# Shaping an antibody Fv against a cupin domain

The target was a cupin type-2 domain-containing protein, or possibly one domain of it. Cupins are known for their compact barrel of β-strands.

Target sequence: MVSLQSLDDLEGEPHAELFPGEEPQTIRLSLDEGEEIAPHQHPDRQIVFHQLSGAVDVTLGEETYELSPGDVARFDGDQYVSPKARSDSEALLVLAPREE

The binder was an antibody Fv of 220 residues, numbered here sequentially along each chain.

Starting design: VH: EVQLQESGPSLVKPSQTLSLTCSVTGDSITSDSSSWIRKFPGNKLEYMGYISVKGKTYYHPSLKSRISITRDTSKNQYYLQLNSVTTEDTATYYCARQYDDYWGQGTSVTVSS VL: DIVLTQSPATLSVTPGDSVSLSCRASQSVLEMLHWYQQKSHESPRLLIKYGSQLASGIPSRFSGSGSGTDFTLSINSVETEDFGMYFCQQTYNPPYTFGGGTKLEIK

Modelled complex:
């Protein structure tokens, strides 16, 4: 059985959940140019951040990484993360349960 | 230590503009998002809007036609302007920061003839 | 708008009791749910951020749990200074919304 969702059909910004109530949590992140989300954690999660359009600076702790379309980052949710859009941006985030 | 203090009138007549100032000491207003929250009689809280570190504003949809949040970085102050008030705007108004949880003590505003 | 429903509306306890307060969101807010305390004539004070992170200066008898739609604030061994209002707030998507509150009062 497959759950299928189109990103363009989702409602909600900056966050839209693709498969509500299902693991792994899967989120479309939409940010307007200059918009950022304050530093925060996702405890007990591994995060895959797939940049789809636009450019985003992702700050992890004290380090900042620029993601361009097609870039994929994987990081521990126990770090403080703060994305900031350099341009109107979309990304796909998967927040998977951390094994240990 | 960071401190926020609301100031402005305690009584405003219907149809007038409510203008409030948040004065911030101990840190720059450009270090965090600057927000306004109000508490109605009956303990209901409403997030009215913010001005971001970069100066972008967000307003609650129900207020968007009559609210303005601005700032003056040289005075380290930010401002709420709410046009065309009614008695339903009677509330305690707070200024607050997002990242490090500093709130002003609140200022009570009554809208009455 | 994301609706936050807090229960119970009022909770009457004796100092020393342990309690749990509930906040349920109308849709997932991930971990972007925060808990505030507000005593009479005071500003709200942040207790728990992002579901479970204890805010600076808050006693360890406060704890938060939950993610998605169901969140709990727990107070282990209530003290007399803990009586007052408790609100949850989501910052997942604007408009950011608050719950209707739970009043913690002395029995």
């Amino acid at each position: 059985m497959v759950s299928l969702q189109s990103l363009d059909d989702l409602e909600g910004e900056p966050h839209a959940e693709l498969f509500p109530g299902e693991e792994p949590q899967t989120i479309r992140l939409s940010l307007d140019e200059g918009e950022e989300i304050a530093p925060h954690q996702h405890p007990d999660r591994q995060i895959v951040f797939h940049q789809l359009s636009g450019a985003v600076d992702v700050t992890l702790g004290e380090e900042t990484y620029e993601l361009s379309p097609g870039d994929v980052a994987r990081f521990d949710g126990d770090q403080y993360v703060s994305p900031k859009a350099r341009s109107d941006s979309e990304a796909l985030l998967v927040l998977a349960p951390r094994e240990e | 230590e960071v401190q926020l203090q609301e100031s402005g009138p305690s009584l405003v007549k219907p149809s007038q503009t409510l203008s409030l100032t948040c004065s911030v000491t101990g840190d720059s207003i450009t270090s965090d998002s600057s927000s306004w929250i109000r508490k109605f009689p009956g303990n209901k809280l409403e997030y009215m809007g913010y001005i971001s570190v970069k100066g972008k504003t967000y307003y609650h949809p129900s207020l968007k036609s009559r609210i303005s949040i601005t700032r003056d970085t040289s005075k380290n102050q930010y401002y709420l302007q709410l046009n065309s008030v009614t008695t339903e705007d009677t509330a305690t108004y707070y200024c607050a920061r997002q990242y490090d949880d500093y709130w002003g003590q609140g200022t009570s505003v009554t809208v009455s003839s | 708008d994301i609706v936050l429903t807090q229960s119970p509306a009022t909770l009457s306890v004796t100092p020393g009791d342990s309690v749990s307060l509930s906040c349920r969101a109308s849709q997932s807010v991930l971990e972007m749910l925060h808990w505030y305390q507000q005593k009479s004539h005071e500003s709200p004070r942040l207790l728990i951020k992002y579901g479970s992170q204890l805010a600076s200066g808050i006693p360890s008898r406060f704890s938060g749990s939950g993610s998605g739609t169901d969140f709990t604030l727990s107070i282990n061994s209530v003290e007399t200074e803990d009586f007052g209002m408790y609100f949850c707030q989501q910052t997942y998507n604007p408009p950011y919304t608050f719950g209707g509150g739970t009043k913690l009062e002395i029995k």

The site lay mostly on two stretches of the target, one around His15 and the other running from Asp32 to Pro43. Both mixed acidic side chains with histidines and prolines. Nothing was assayed, and every structure and effect on binding below was computed. Each trial changed the best design so far, called the parent, and was compared with it.

## The light-chain loops around His15 and His40

The first trial changed heavy-chain Lys54 to Arg and light-chain Asn93 to Glu. Lys54, in CDR-H2, had only grazed the target's Gly34. Asn93, in CDR-L3, had rested against target Glu13, Pro14 and His15, hydrogen bonding to both the backbone and side chain of His15. The predicted interface was far worse than the parent's. The variant could not be placed reliably. A negative charge near target Glu13 may have been unwelcome, although the two replacements were not separated.

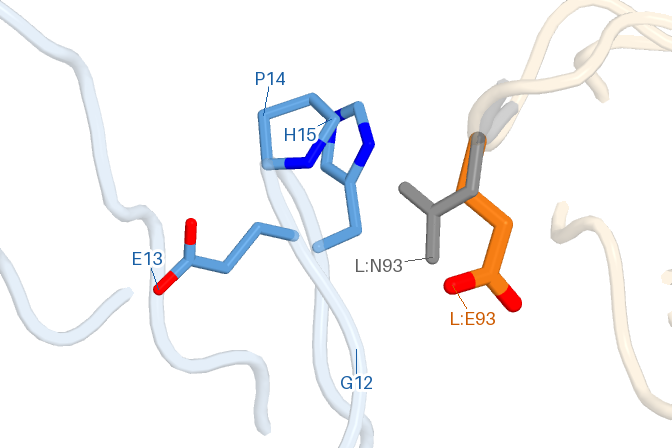
Light-chain Asn93 to Glu beside target Glu13, Pro14 and His15, with the variant superposed on the parent's pose, the old side chain gray, the new one orange and target residues blue. The close-ups each come from a single predicted structure, whose polar contacts are dashed; some don't hold up in repeat predictions, and the text doesn't count them.

The second trial changed light-chain Met32 to His. This CDR-L1 methionine had lain against the target's His15 and His40. The variant lost to the parent on predicted affinity. Its position on the target was uncertain, but a polar imidazole was plausibly a poor substitute for a nonpolar side chain between those rings.

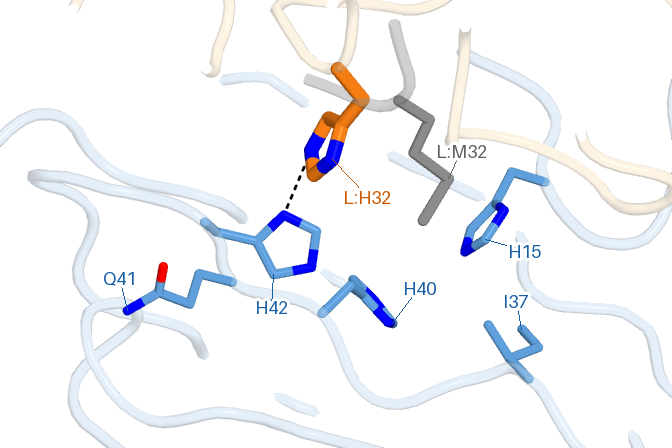
Light-chain Met32 to His, with target His15, Ile37, His40 and His42.

The third trial combined light-chain Tyr92 to Phe with light-chain Asn93 to Asp. Both old residues had contacted and hydrogen bonded to target His15, Tyr92 doing so through its backbone. Association was predicted to be disfavored relative to the parent. No dependable pose emerged. Aspartate lacks asparagine's hydrogen-bond-donating amide and adds a negative charge, which offered one explanation, but either replacement could have contributed.

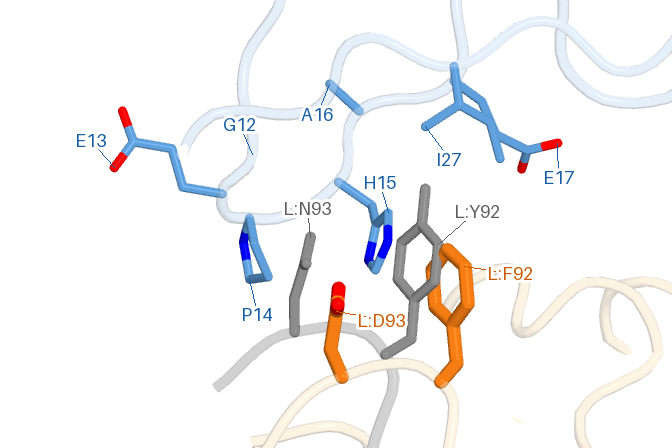
Light-chain Tyr92 to Phe and Asn93 to Asp, with target Gly12 through Glu17 and Ile27.

The fourth trial changed light-chain Tyr50 to His in CDR-L2, where the tyrosine had leaned on target His40. The model read this as a loss for binding. His50 instead contacted the target's Gln41 and Pro43, with hydrogen bonds to the backbone and side chain of Gln41. These new bonds apparently did not repay the loss of a larger ring against His40.

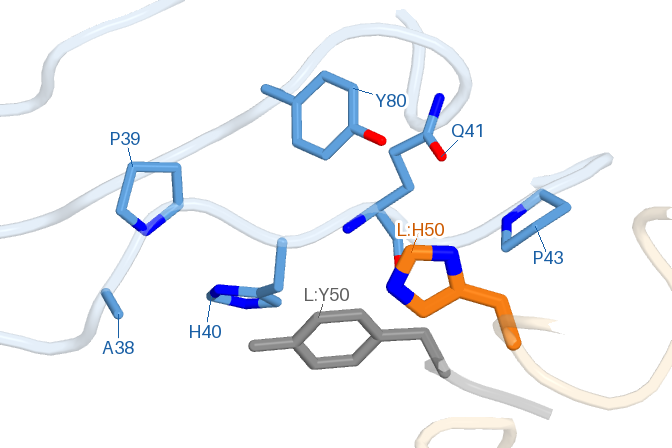
Light-chain Tyr50 to His, with target Ala38 through Gln41, Pro43 and Tyr80.

The fifth trial changed light-chain Ser28 to Asp and light-chain Asn93 to Tyr. Ser28 had brushed target Glu17, while Asn93 had held its hydrogen bonds to target His15. The modelled interface was much poorer than the parent's, and the pose was unreliable. Charge repulsion at position 28 and crowding at position 93 were both possible causes.

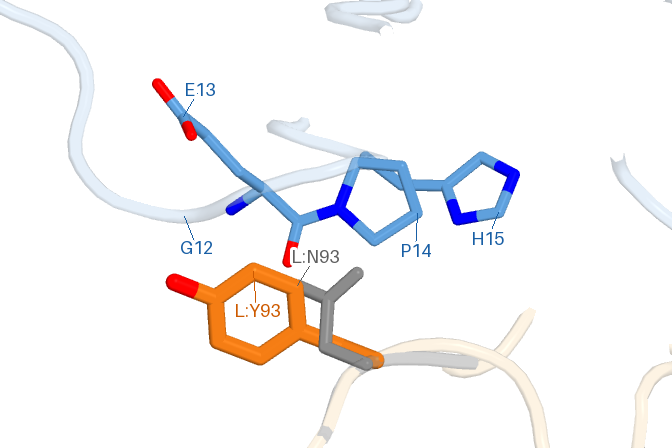
Light-chain Asn93 to Tyr near target Gly12 through His15, with the variant superposed on the parent's pose.

## The contacts from Glu13 to Pro43

The sixth trial changed light-chain Ser52 to Tyr and light-chain Pro94 to Val. Ser52 had made no lasting contact, and Pro94 had only skimmed target Glu13 and Pro14. The variant won by a wide margin on predicted affinity and became the parent. Tyr52 reached the target's Gln41 and Pro43, hydrogen bonding to Gln41. Val94 settled against target Glu13 and formed a backbone-to-backbone hydrogen bond with it, probably helped by the backbone NH that proline lacks. Heavy-chain Tyr50 also gained a hydrogen bond to target Glu35. This trial alone could not apportion the credit.

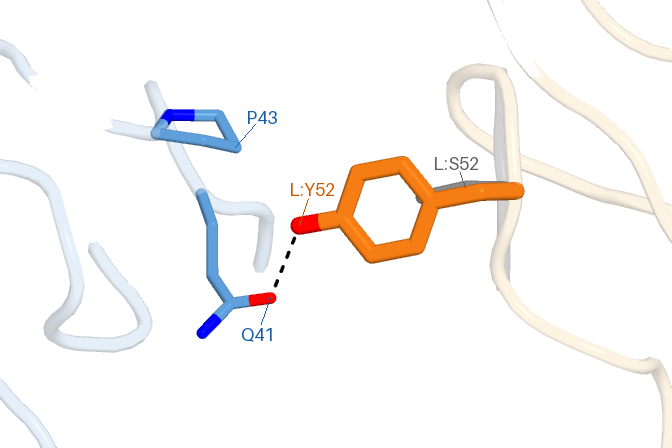
Light-chain Ser52 to Tyr beside target Gln41 and Pro43, with the earlier binder superposed on the variant's pose.

The seventh trial changed heavy-chain Gln98 to His and light-chain Met32 to Phe. Gln98 had no persistent target contact, and Met32 by then lay against target Ile37 and His40. Association was predicted to be favored over the parent, and both replacements were carried forward. Phe32 contacted the target's His15, Ile37, His40 and His42, whereas His98 still made no stable contact. A broad nonpolar ring among the histidines was the likelier explanation, though it was not tested alone.

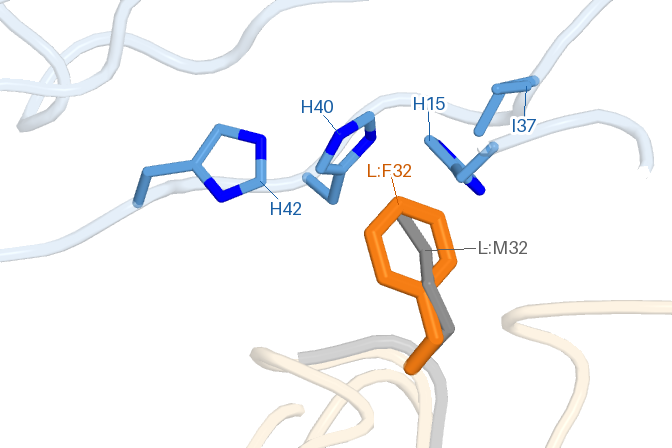
Light-chain Met32 to Phe, with target His15, Ile37, His40 and His42.

The eighth trial changed light-chain Tyr92 to Ser. The tyrosine had lain against target His15 and Glu17, bonding to Glu17 and, through its backbone, to His15. The computed result was a loss for binding. Ser92 retained backbone hydrogen bonding to His15, but the ring's contacts and the Glu17 bond were gone. The backbone bonds therefore seemed insufficient without a substantial side chain.

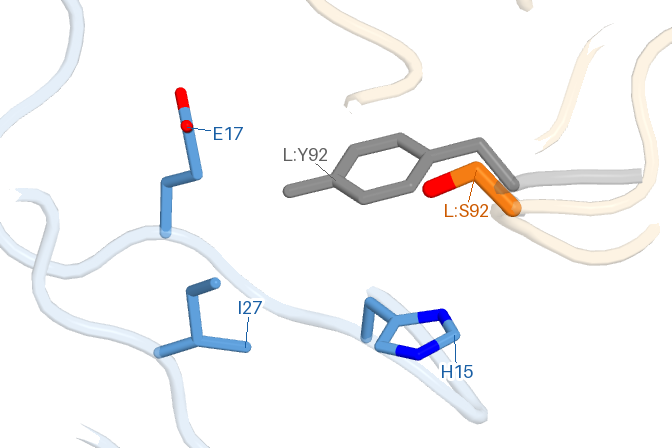
Light-chain Tyr92 to Ser, with target His15, Glu17 and Ile27.

The ninth trial returned light-chain Val94 to Pro. Valine had rested on target Glu13 and shared a backbone hydrogen bond with it. The predicted interface was far worse than the parent's. Proline made only glancing contact with target Glu13 and Pro14, and the bond disappeared. This single reversal showed that position 94 mattered in its own right, most likely because an ordinary backbone could pair with the target's.

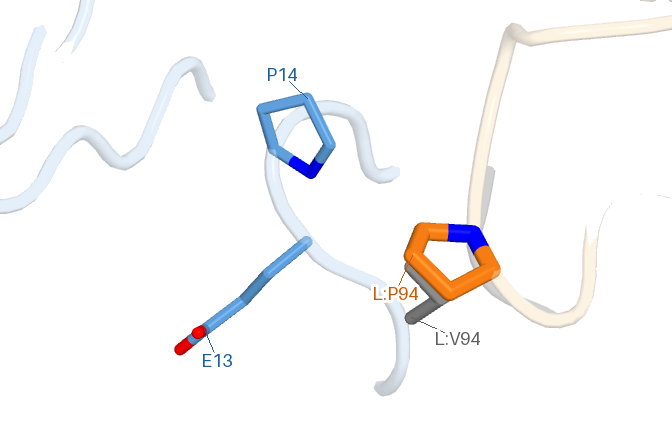
Light-chain Val94 to Pro, with target Glu13 and Pro14.

## The heavy-chain loops and the light-chain rim

The tenth trial changed heavy-chain Val53 to Lys and light-chain Asn93 to Leu. Val53 had sat against target Gly34. Asn93 had contacted target Gly12, Glu13 and His15, bonding to the His15 backbone. The variant lost heavily on predicted affinity. The Fv adopted a different pose, with Leu93 against target His15 and Glu17 and Lys53 just reaching target Asp32. Leucine's inability to make a side-chain hydrogen bond may have contributed, but the shifted pose obscured the cause.

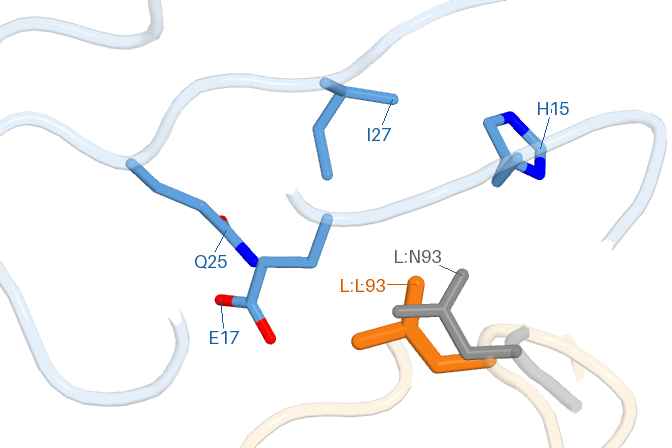
Light-chain Asn93 to Leu near target His15, Glu17, Gln25 and Ile27, with the earlier binder superposed on the variant's pose.

The eleventh trial changed heavy-chain Ser33 to Ala and light-chain Leu30 to Phe. Ser33 had grazed target Glu35, and Leu30 had lightly touched target Gln25, Ile27, His42 and Leu95. Predicted association was disfavored relative to the parent. Ala33 made no lasting contact. Phe30 lay against the target's Glu17, Gln25 and Ile27, while light-chain Tyr92 lost its hold on Glu17. The new ring may have competed with a neighbor for the same surface.

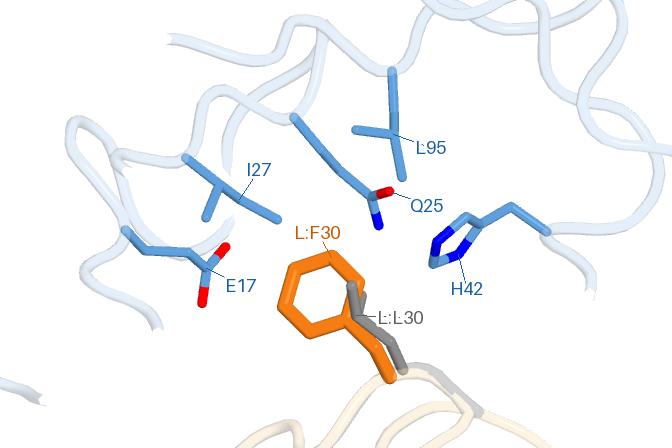
Light-chain Leu30 to Phe, with target Glu17, Gln25, Ile27, His42 and Leu95.

The twelfth trial changed heavy-chain Ser33 to Met and light-chain Glu31 to Ala. Ser33 had been at the fringe of target Glu35, whereas Glu31 had hydrogen bonded to target His42 and contacted Pro43. The model indicated a large loss for binding. Met33 found no steady partner, Ala31 merely brushed target Gln41, and heavy-chain Lys54 lost its salt bridge to target Glu33. Removing a carboxylate suited to bonding with histidine was a likely cost, though not an isolated one.

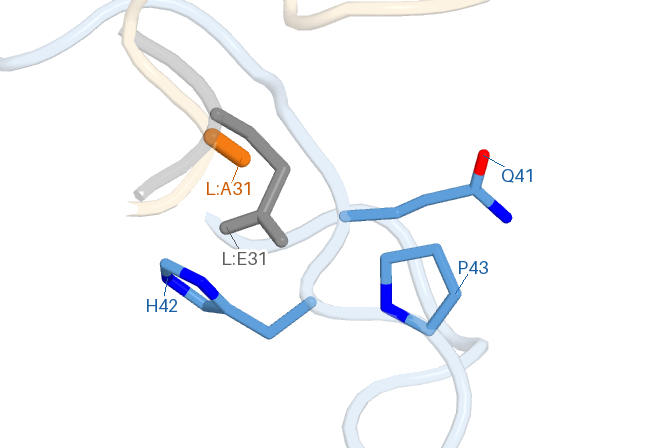
Light-chain Glu31 to Ala, with target Gln41, His42 and Pro43.

The thirteenth trial changed heavy-chain Lys54 to Ser and light-chain Phe32 to Asp. Lys54 had formed the salt bridge with target Glu33, and Phe32 had nestled among target His15, Ile37, His40 and His42. The computed interface was much worse than the parent's. Both shorter side chains kept only faint contacts. A charge pair and a broad packing surface had vanished together, and either might have accounted for the decline.

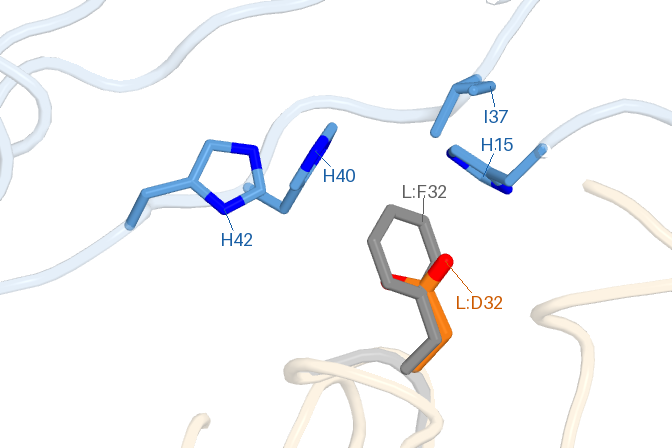
Light-chain Phe32 to Asp, with target His15, Ile37, His40 and His42.

## CDR-L3, CDR-L2 and their neighbors

The fourteenth trial changed heavy-chain Asp100 to Phe and light-chain Asn93 to Ser. Asp100 had no stable target contact, while Asn93 had lain along target Gly12, Glu13 and His15, bonded to the His15 backbone. The variant roughly tied on predicted affinity, and the parent was retained. Phe100 also made no steady contact, and Ser93 kept only Gly12. New contacts from heavy-chain Ser52 and Val53 to target Glu35 may have compensated. Asparagine's hydrogen bond thus appeared dispensable here, with a small neutral residue in its place.

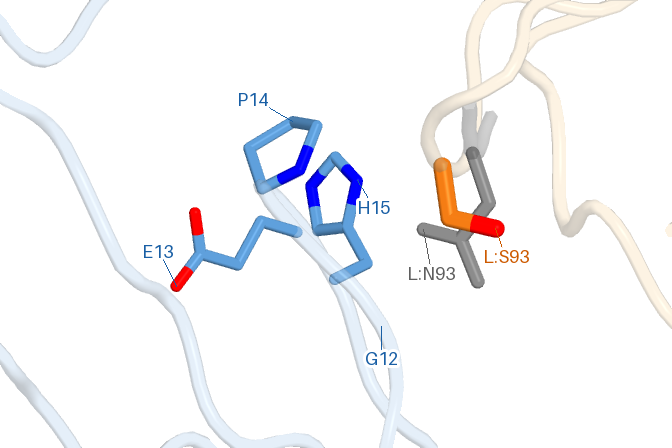
Light-chain Asn93 to Ser, with target Gly12 through His15.

The fifteenth trial changed light-chain Tyr92 to Phe, this time alone. Tyrosine had contacted and hydrogen bonded to both target His15 and Glu17. The model favored the variant's association, and it became the parent. Phe92 gave up Glu17 but kept backbone bonding and packing with His15, and it reached target Ile27. Light-chain Leu30 also contacted Ile27, and heavy-chain Ser52 and Val53 engaged target Glu35. Without its hydroxyl, the ring seemingly suited the nonpolar isoleucine better. This cast suspicion on Asp93 in the third trial, although that parent had been different.

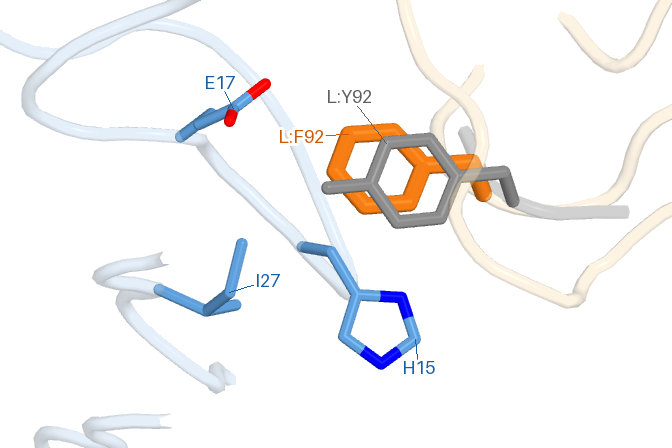
Light-chain Tyr92 to Phe, with target His15, Glu17 and Ile27.

The sixteenth trial changed light-chain Tyr50 to Phe and light-chain Thr91 to Leu. Tyr50 had covered target Ile37, Ala38 and His40, and Thr91 had skimmed target Pro14 and His15. The pair made little difference to predicted binding and was not kept. Phe50 retained Ala38 and His40, while Leu91 remained peripheral. Together with the earlier histidine result, this suggested that the six-membered ring at position 50 mattered more than its hydroxyl.

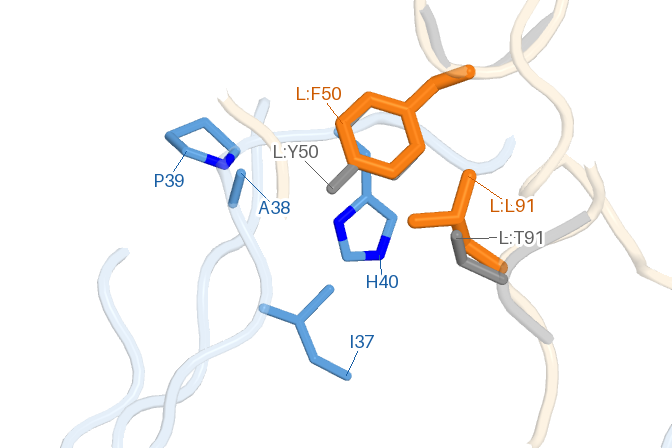
Light-chain Tyr50 to Phe and Thr91 to Leu, with target Ile37 through His40.

The seventeenth trial changed light-chain Tyr52 to Gln. The tyrosine had hydrogen bonded to target Gln41 and rested on Pro43. The modelled interface was about equal to that of the parent, which was retained. Gln52 preserved the hydrogen bond without the proline contact, so a polar group able to reach Gln41 appeared to suffice.

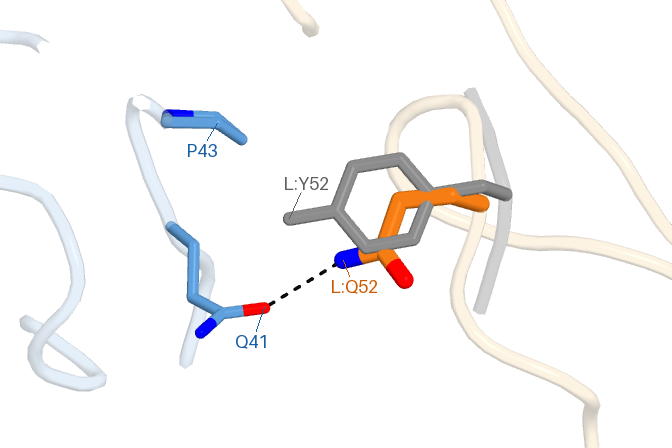
Light-chain Tyr52 to Gln, with target Gln41 and Pro43.

The eighteenth trial changed light-chain Ser28 to Ala and light-chain Phe92 to Val. Ser28 had brushed target Glu17, and Phe92 had spanned target His15 and Ile27 while bonding to His15 through its backbone. The variant lost badly on predicted affinity. Ala28 touched Glu17 as lightly as before. Val92 still contacted His15 but lost Ile27 and the backbone-to-backbone bond, and heavy-chain contacts with target Gly34 and Glu35 also dropped away. As with serine, the missing ring was the probable cause, although this replacement was not made alone.

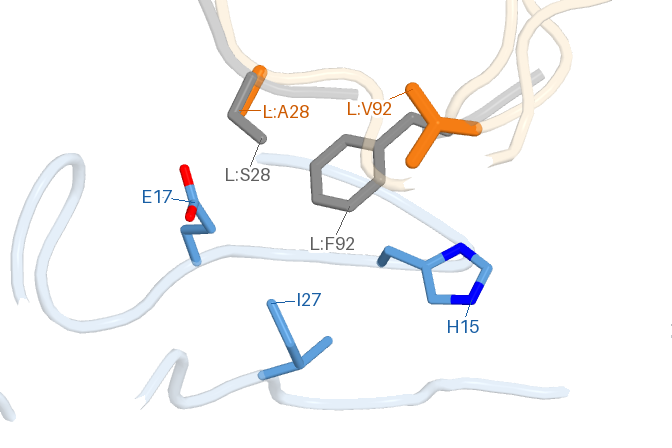
Light-chain Ser28 to Ala and Phe92 to Val, with target His15, Glu17 and Ile27.

## The assembled interface

The best design came from the fifteenth trial. It carried light-chain Phe32, Tyr52, Phe92 and Val94 together with heavy-chain His98. Its interface was modelled with confidence, and its predicted binding was far better than that of the starting design.

Final design: VH: EVQLQESGPSLVKPSQTLSLTCSVTGDSITSDSSSWIRKFPGNKLEYMGYISVKGKTYYHPSLKSRISITRDTSKNQYYLQLNSVTTEDTATYYCARHYDDYWGQGTSVTVSS VL: DIVLTQSPATLSVTPGDSVSLSCRASQSVLEFLHWYQQKSHESPRLLIKYGYQLASGIPSRFSGSGSGTDFTLSINSVETEDFGMYFCQQTFNVPYTFGGGTKLEIK

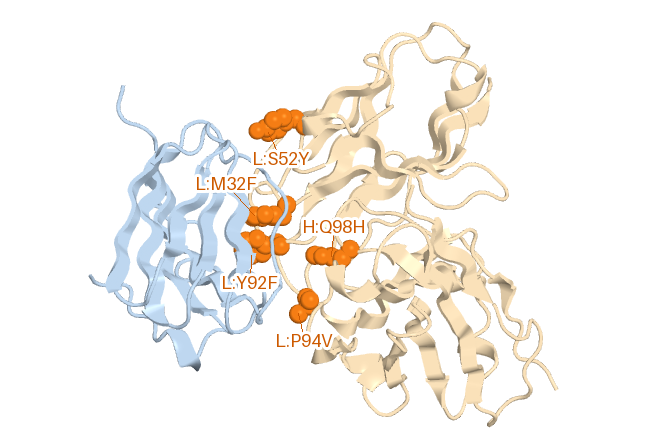
The final complex, with the target pale blue, the binder pale orange and side chains that differ from the start shown as orange spheres.

Along the target's Glu13 to His15 stretch, the predictions favored backbone pairing with CDR-L3. That meant valine rather than proline at light-chain position 94, a small neutral polar residue such as Asn or Ser at 93, and phenylalanine at 92 to span target His15 and Ile27.

Around the target's His40 and His42, they favored nonpolar rings, with Phe at light-chain position 32 and Tyr or Phe at 50. Light-chain Glu31 supplied a hydrogen bond to His42, and either Tyr or Gln at light-chain position 52 reached Gln41. The heavy chain covered the acidic loop from Asp32 to Glu35, placing Lys54 beside target Glu33 and Lys56 in a salt bridge with target Asp88.

The predictions argued against histidine at light-chain positions 32 and 50, and against small side chains at 92. With less certainty, because those replacements came in pairs, they also disfavored acidic or bulky residues at light-chain 93, Asp at 32, Phe at 30 and the removal of Glu31. Throughout, added contacts were no guarantee of better predicted binding when they came at the expense of existing ones.